The binder covers a patch of a Caballeronia response regulator receiver protein where helices flank short stretches of strand and their adjoining loops. It is a helical minibinder of 87 residues.

Target sequence: MLKVFLVEDSSPLRQRIIAMVESIEGVELGGVAEESQAALDGIKATHAEAVIVDLRLTGDSGLEVIAGIQRERLPVVTIVLTNYSDAAFRNACRSAGADFFFDKTTEYELARATIERLARARLTNANAI

Starting binder sequence: MSEEEREEAMVVIAMIVRALMIGFAPEQSPELGGVSLEELREQIKEELEKMSLEEIREYARSVSKMSPEEKRKVLREFARRAREKRQ

Modelled complex:
């Protein structure tokens, strides 16, 4: 099972993303956090293999999660899913180490497809990454 | 390579990059010879993107069997090639 961590503080949106993650064959939810330090701690504690990160968090920034993953070289594929998708945000996330970036409104299906591909790639390489 | 194969390759490449990068602890960053982590990531992606999907999958399996020291050796080789592109 691909273990996915979710960083999202909006309750209705969090519930929708959890439902999407749990609907994907070969994917399990490893945990949820609503701010950057709890997210980094939770990613490490659960050994999550991928993370879905919203850039806007109440009182915090998802960019801090992305930067922390890169700084600590955590083996976690980083998927940004956010309404804040102009070029400046995309470039900042890429520089901080994000692997994928999707607009939550226009690219939600692409984000789901990417998670599905990660799960399939993990199964194909069962003892691999 | 088809569009579907390219998208699958991008996912596998992301997994390879993450697996290799655990070969360096933060205190070992100077072993990169002045290449930033962003530059190193991009060098790896560029080289792997030239391979077929089947070759990329084989490399993923190879990386999964590497020791931390083997990963560091591979990362130093990628860093060297990134520096050579700077002239």
């Amino acid at each position: 099972m691909l273990k996915v961590f979710l960083v999202e503080d909006s309750s209705p949106l969090r519930q929708r993303i959890i439902a999407m993650v749990e609907s994907i064959e070969g994917v399990e939810l490893g945990g949820v956090a609503e701010e950057s330090q709890a997210a980094l701690d939770g990613i490490k504690a659960t050994h999550a293999e991928a993370v879905i990160v919203d850039l806007r968090l109440t009182g915090d920034s998802g960019l801090e999660v992305i930067a922390g993953i890169q700084r600590e070289r955590l083996p976690v594929v980083t998927i940004v899913l956010t309404n804040y998708s102009d070029a400046a945000f995309r470039n900042a996330c890429r520089s901080a180490g994000a692997d994928f970036f999707f607009d939550k409104t226009t690219e939600y299906e692409l984000a789901r497809a990417t998670i599905e591909r990660l799960a399939r790639a993990r199964l194909t390489n069962a003892n691999a990454i | 390579m088809s569009e579907e194969e390219r998208e699958e390759a991008m996912v596998v490449i992301a997994m390879i990059v993450r697996a290799l990068m655990i070969g360096f602890a933060p205190e070992q960053s100077p072993e990169l010879g002045g290449v930033s982590l962003e530059e190193l990531r991009e060098q790896i992606k560029e080289e792997l993107e030239k391979m077929s999907l089947e070759e990329i999958r084989e490399y993923a399996r190879s990386v999964s069997k590497m020791s931390p020291e083997e990963k560091r050796k591979v990362l130093r080789e990628f860093a060297r090639r990134a520096r050579e592109k700077r002239q």

Every structure and binding outcome here comes from prediction, and none has been measured. Each trial mutates the template, the best binder so far, and is compared with it.

What happens with M15->L, which replaces a methionine in the binder's first helix that rests against target L118, A121 and R122? Predicted binding is about the same, so the template stays. Leucine touches the same residues, suggesting that either hydrophobic side chain serves. The pose shifts, and binder R18 trades its hydrogen bonds to target V76, T78 and G97 for one to the P75 backbone.

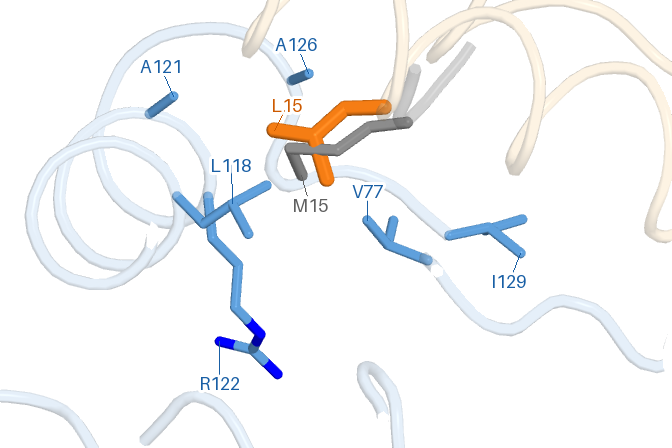
M15->L near target L118, A121 and R122, with the old side chain gray, the new one orange and target residues blue. Only one of the repeated predictions is pictured each time, with dashes for its possible hydrogen bonds; only those that persist from model to model count as bonds in the text.

How does I16->R + E38->R fare, given that binder I16 has no steady target contact and E38, in the third helix, touches target S95? The pair ranks far lower, and no reliable bound arrangement emerges. An arginine at 38 may be repelled by nearby target R94, or one at 16 may disturb the binder's fold, but the trial cannot separate them.

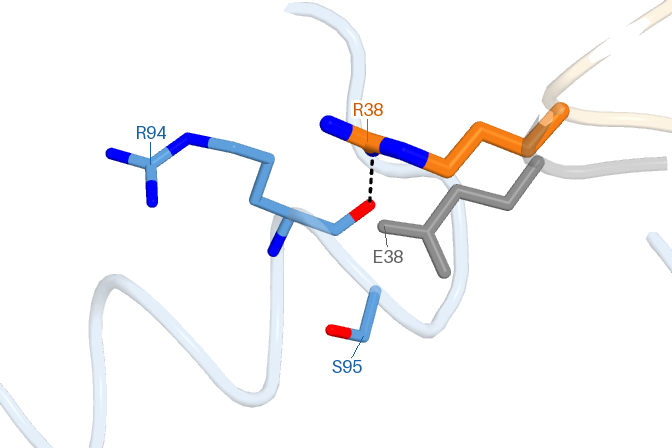
E38->R beside target R94 and S95.

What follows from L37->E, at a third-helix leucine lying against target Q70 and R73? Predicted binding is weaker. The glutamate only grazes Q70 and forms no salt bridge with R73. Leucine probably suits the nonpolar stems of these target side chains better than a carboxylate does.

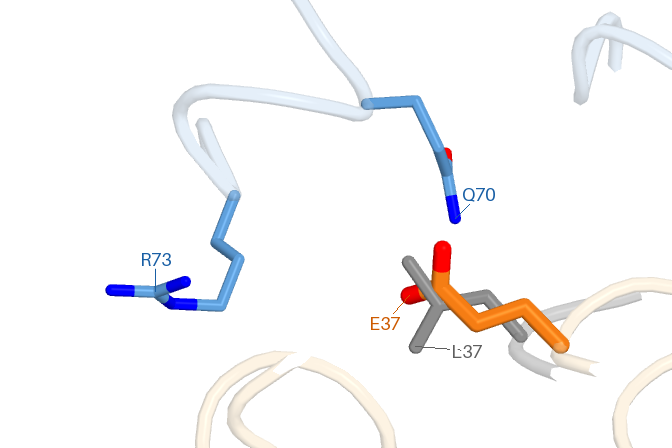
L37->E beside target Q70 and R73.

Binder R41, also in the third helix, hydrogen-bonds to target Q70 and the backbone of R94, so what does the charge reversal R41->E do? The ranking hardly moves, and the template keeps arginine. Glutamate loses the R94 bond but retains one to Q70, whose amide can both donate and accept. Binder R18 also bonds to Q70, giving up its hydrogen bonds to V76, T78 and G97.

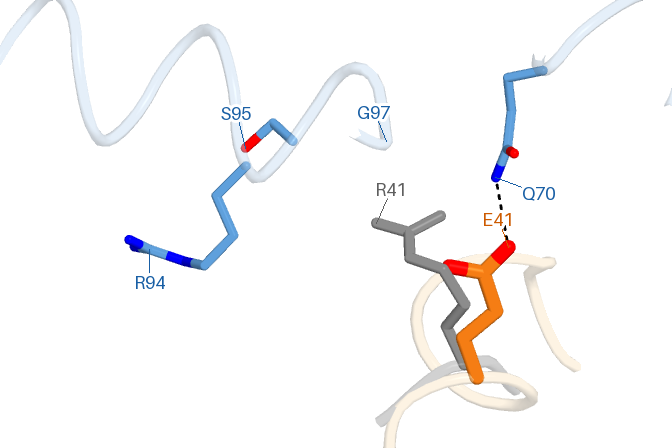
R41->E with target Q70, R94 and S95.

In the first helix, binder R18 forms a salt bridge with target D99, leans on V76 and V77, and hydrogen-bonds to T78 and the backbones of V76 and G97. How does R18->Y compare? It underperforms badly in silico, and the binder cannot be placed with confidence. A rigid, neutral ring presumably cannot replace a flexible positive group among these oxygen atoms.

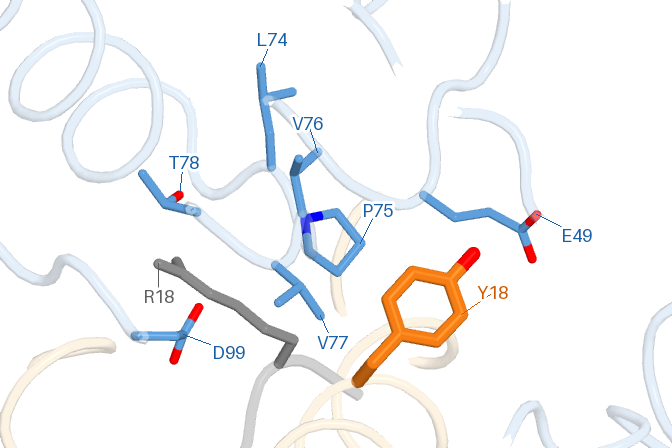
R18->Y among target V76, V77, T78 and D99.

What comes of M15->Q + A60->L, where binder M15 contacts target L118, A121 and R122, and A60, in the fourth helix, just brushes N125 and I129? The variant ranks about level, and neither mutation is kept. Glutamine holds on to L118 alone, while leucine settles against N125. A loss and a gain may cancel, or both may matter little.

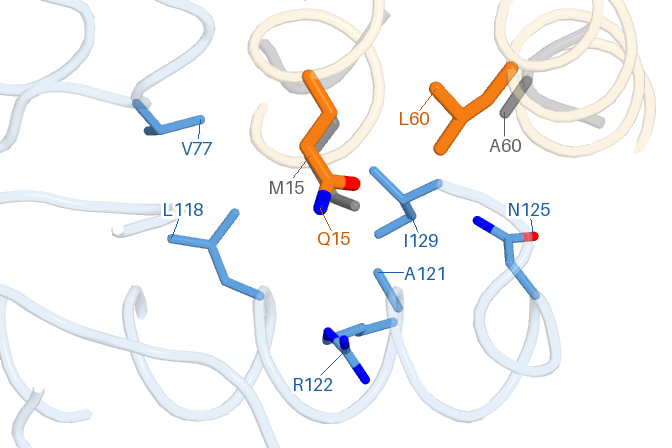
M15->Q + A60->L near target L118, A121, N125 and I129.

Where does R18->I rank, with a branched hydrocarbon replacing the arginine that reaches target V76, T78 and D99? It comes out far behind in the prediction, with no trustworthy pose. Isoleucine can form neither a salt bridge nor side-chain hydrogen bonds, which likely leaves this polar site unsatisfied.

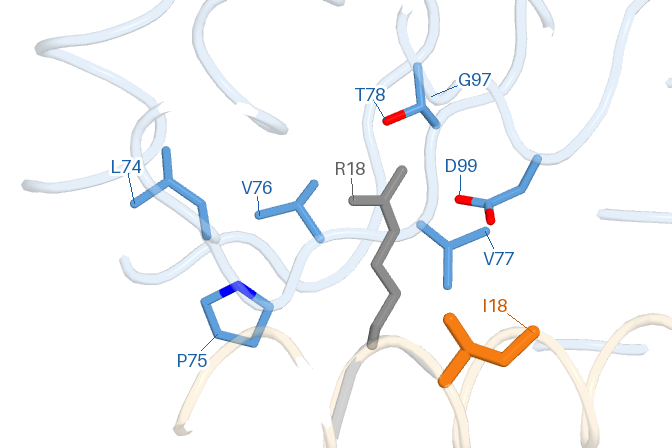
R18->I laid onto the template's pose, near target V76, T78 and D99.

What is the effect of L37->V, which shortens the side chain touching target Q70 and R73 but keeps it hydrophobic? It is predicted to impair binding. Valine reaches only R73, and the pose shifts: binder E8 gains a salt bridge to target R117, while binder A14 leaves D99 and R18 leaves V76. Reach seems to matter at 37 as well as hydrophobicity.

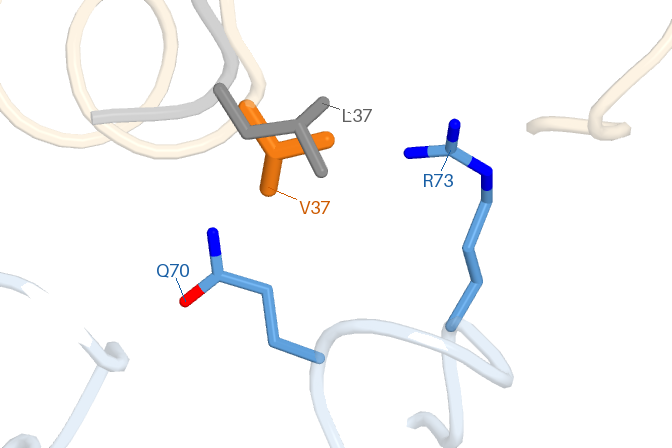
L37->V next to target Q70 and R73.

And L37->A, which leaves a methyl group where leucine meets target Q70 and R73? This variant ranks lower. Its placement is too uncertain for contacts to be read, but the result fits a need for leucine's longer nonpolar side chain.

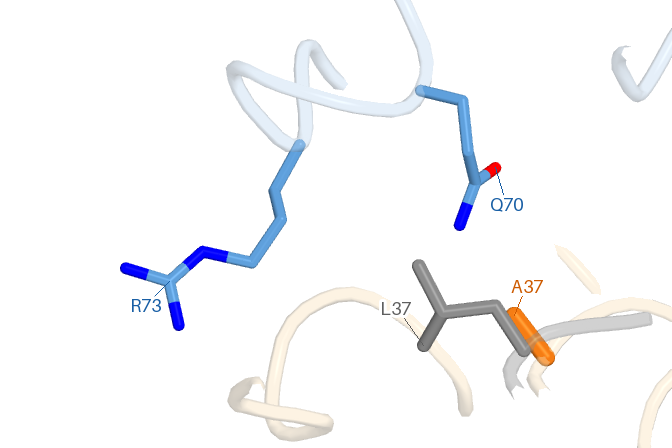
L37->A with target Q70 and R73.

How does R18->K perform, putting an amine in place of the guanidinium that engages target V76, T78, G97 and D99? Predicted binding is stronger, and this design becomes the template. Lysine keeps the D99 salt bridge and the hydrogen bonds to T78 and the V76 backbone, drops the G97 bond, and lies along P75, V76, V77 and D99. The site appears to need a flexible positive side chain, and the slimmer one may fit more easily.

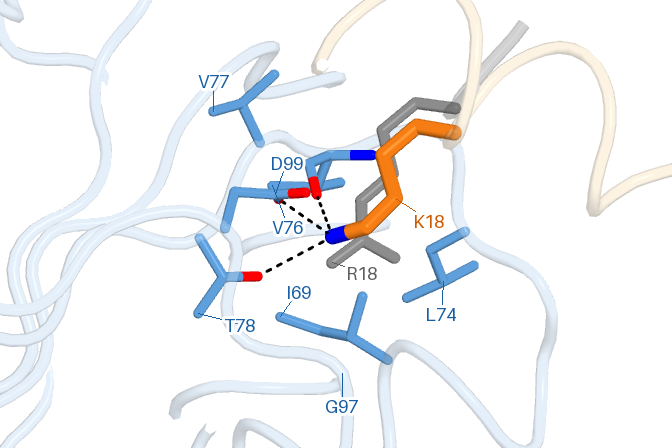
R18->K among target V76, T78, G97 and D99.

In this template, binder M15 touches target L118 and binder L37 touches Q70, so what does M15->W + L37->Q bring? It underperforms in silico. Tryptophan spreads over target L2, V77, L118 and R122 and hydrogen-bonds to the L118 backbone, but glutamine scarcely reaches Q70. Among other rearrangements, binder K18 loses its bond to T78. Earlier results at 37 make glutamine a plausible cause, although neither mutation is tested alone.

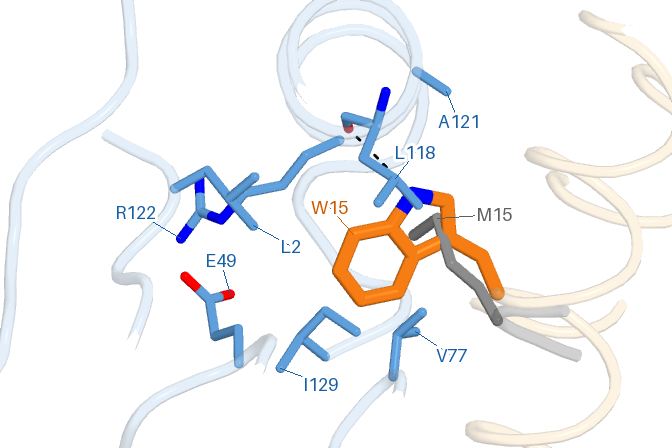
M15->W near target L2, V77, L118 and R122.

Does E8->H matter, at a first-helix glutamate that only skims target R117? Predicted binding is far weaker. Histidine rests on target A121, and binder K18 loses its contact with P75 and its hydrogen bond to T78. Removing a negative charge near target R117 and R120 may contribute, though the contacts do not fully explain so large a drop.

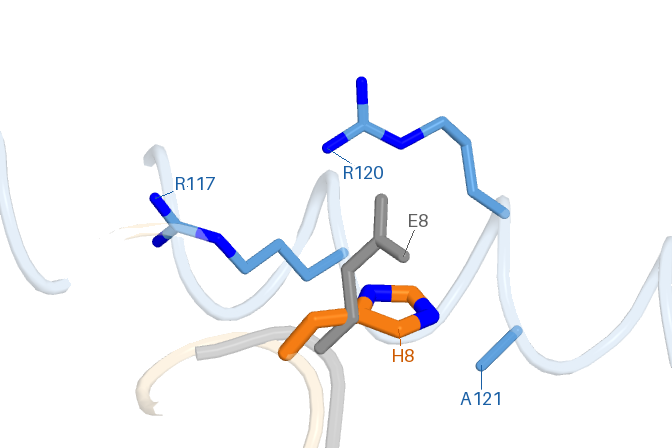
E8->H beside target R117, R120 and A121.

What about E8->D + S29->E, which shortens that acid near target R117 and replaces a second-helix serine lacking any steady target contact? The pair comes out ahead in the prediction, and both mutations join the template. D8 forms salt bridges with target R117 and R120, and E29 forms one with R73. Complementary charge is the likely reason, but each mutation's share is unknown.

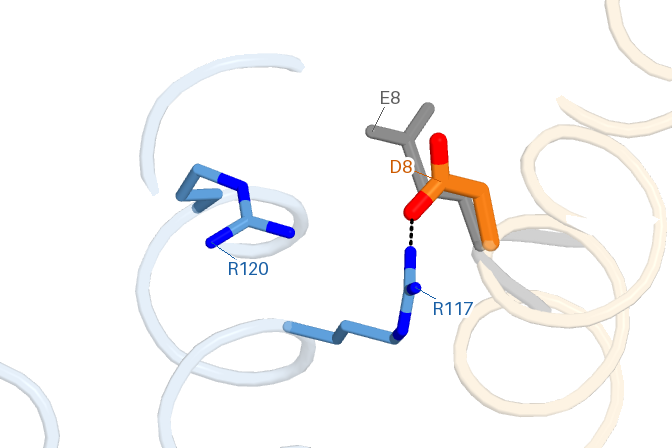
E8->D beside target R117 and R120.

How does the design respond to A14->K, at a first-helix alanine nestled against target D99 and F100? It ranks far lower, and the prediction settles on no dependable complex. Although D99 offers an opposite charge, there is probably too little room for lysine, and binder K18 already pairs with that acid.

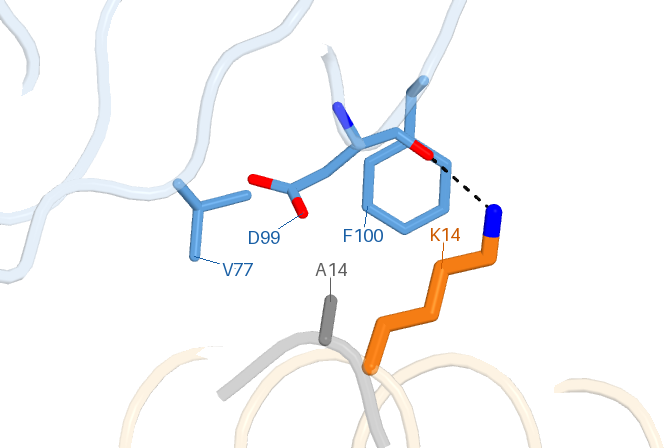
A14->K facing target V77, D99 and F100.

What results from E7->Y, where the binder's first-helix glutamate lies against target R117? The mutation is predicted to impair binding. Tyrosine touches T114 and R117 and hydrogen-bonds to T114 and the L110 backbone, so the new contacts do not account for the decline. Losing a negative charge beside the target's arginines may outweigh them.

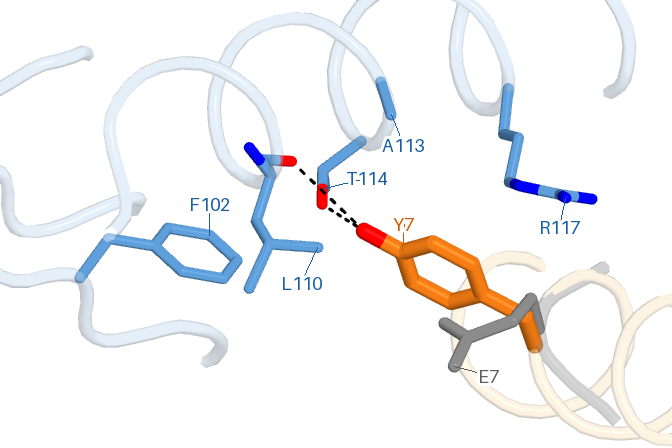
E7->Y near target L110, T114 and R117.

Binder R61, in the fourth helix, contacts target A128, so where does R61->H land? It roughly ties with the template and is not carried forward. Histidine touches both A128 and I129, but these residues end the target chain and may be too mobile to offer much grip.

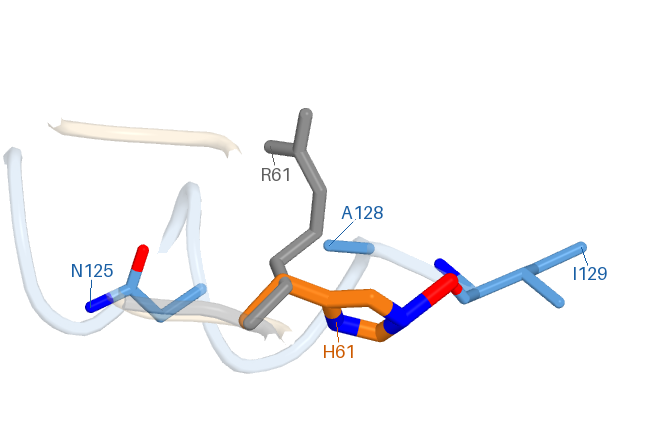
R61->H with target N125, A128 and I129.

What does R57->E do, reversing a fourth-helix charge that makes only glancing contact with target T124 and N125? Predicted binding is essentially unchanged, and arginine stays. Glutamate merely brushes N125, so the position seems too peripheral for its charge to count.

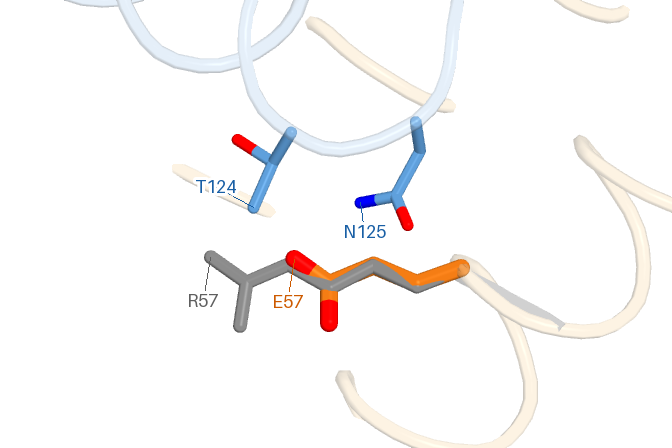
R57->E near target T124 and N125.

How does F24->L turn out, at a binder loop residue whose backbone hydrogen-bonds to target R73? It outperforms the template in silico and is adopted. Leucine makes the same backbone bond, so the contacts leave the gain unexplained. The smaller side chain might let the loop sit more comfortably.

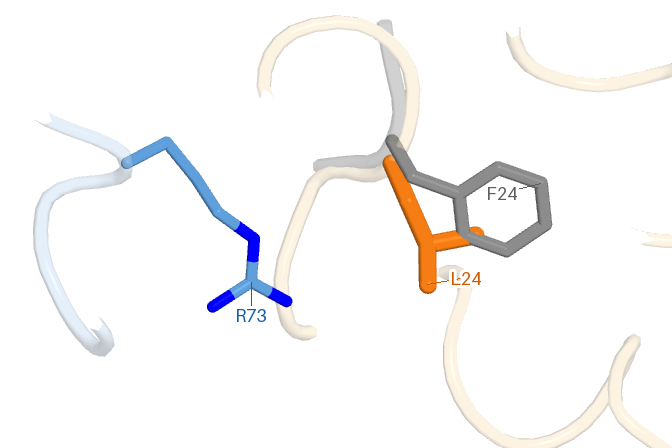
F24->L beside target R73.

The best design overall carries E8->D + R18->K + F24->L + S29->E. It ranks far higher than the start, and its interface is predicted with confidence.

Final binder sequence: MSEEEREDAMVVIAMIVKALMIGLAPEQEPELGGVSLEELREQIKEELEKMSLEEIREYARSVSKMSPEEKRKVLREFARRAREKRQ

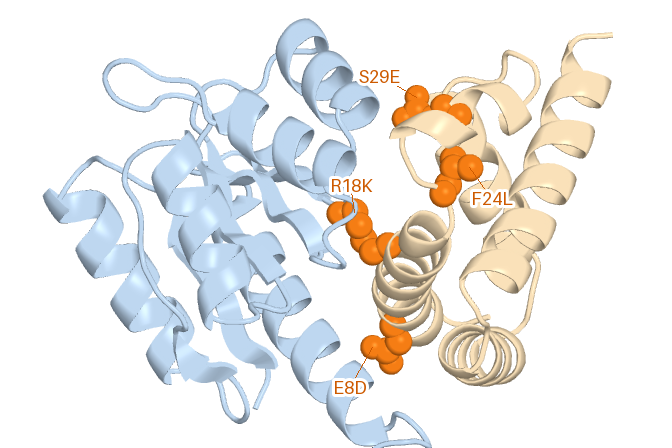
The whole final complex, with the target pale blue, the binder pale orange and side chains that differ from the start as orange spheres.

The predictions favor a binder whose first helix carries the center of the interface. Position 18 needs a flexible positive side chain, with lysine the best tried, to pair with target D99 and reach T78 and the V76 backbone. Nearby, a small residue at 14 fits against target D99 and F100, while binder V11 and M15 cover target L118, and leucine does about as well at 15. Around this center, the favored design has acids at 7 and 8 near target R117 and R120, and an acid at 29 facing R73, though D8 and E29 are tested only together. Leucine is preferred at 37, against target Q70, and over phenylalanine in the loop at 24.

The predictions disfavor aromatic or aliphatic replacements at 18, a long charged residue at 14, shorter or polar residues at 37, loss of the acid at 7 or 8, and arginines placed together at 16 and 38. The substitutions tried at binder positions 41, 57 and 61 make little difference, and extra contacts from a larger side chain do not by themselves bring stronger predicted binding.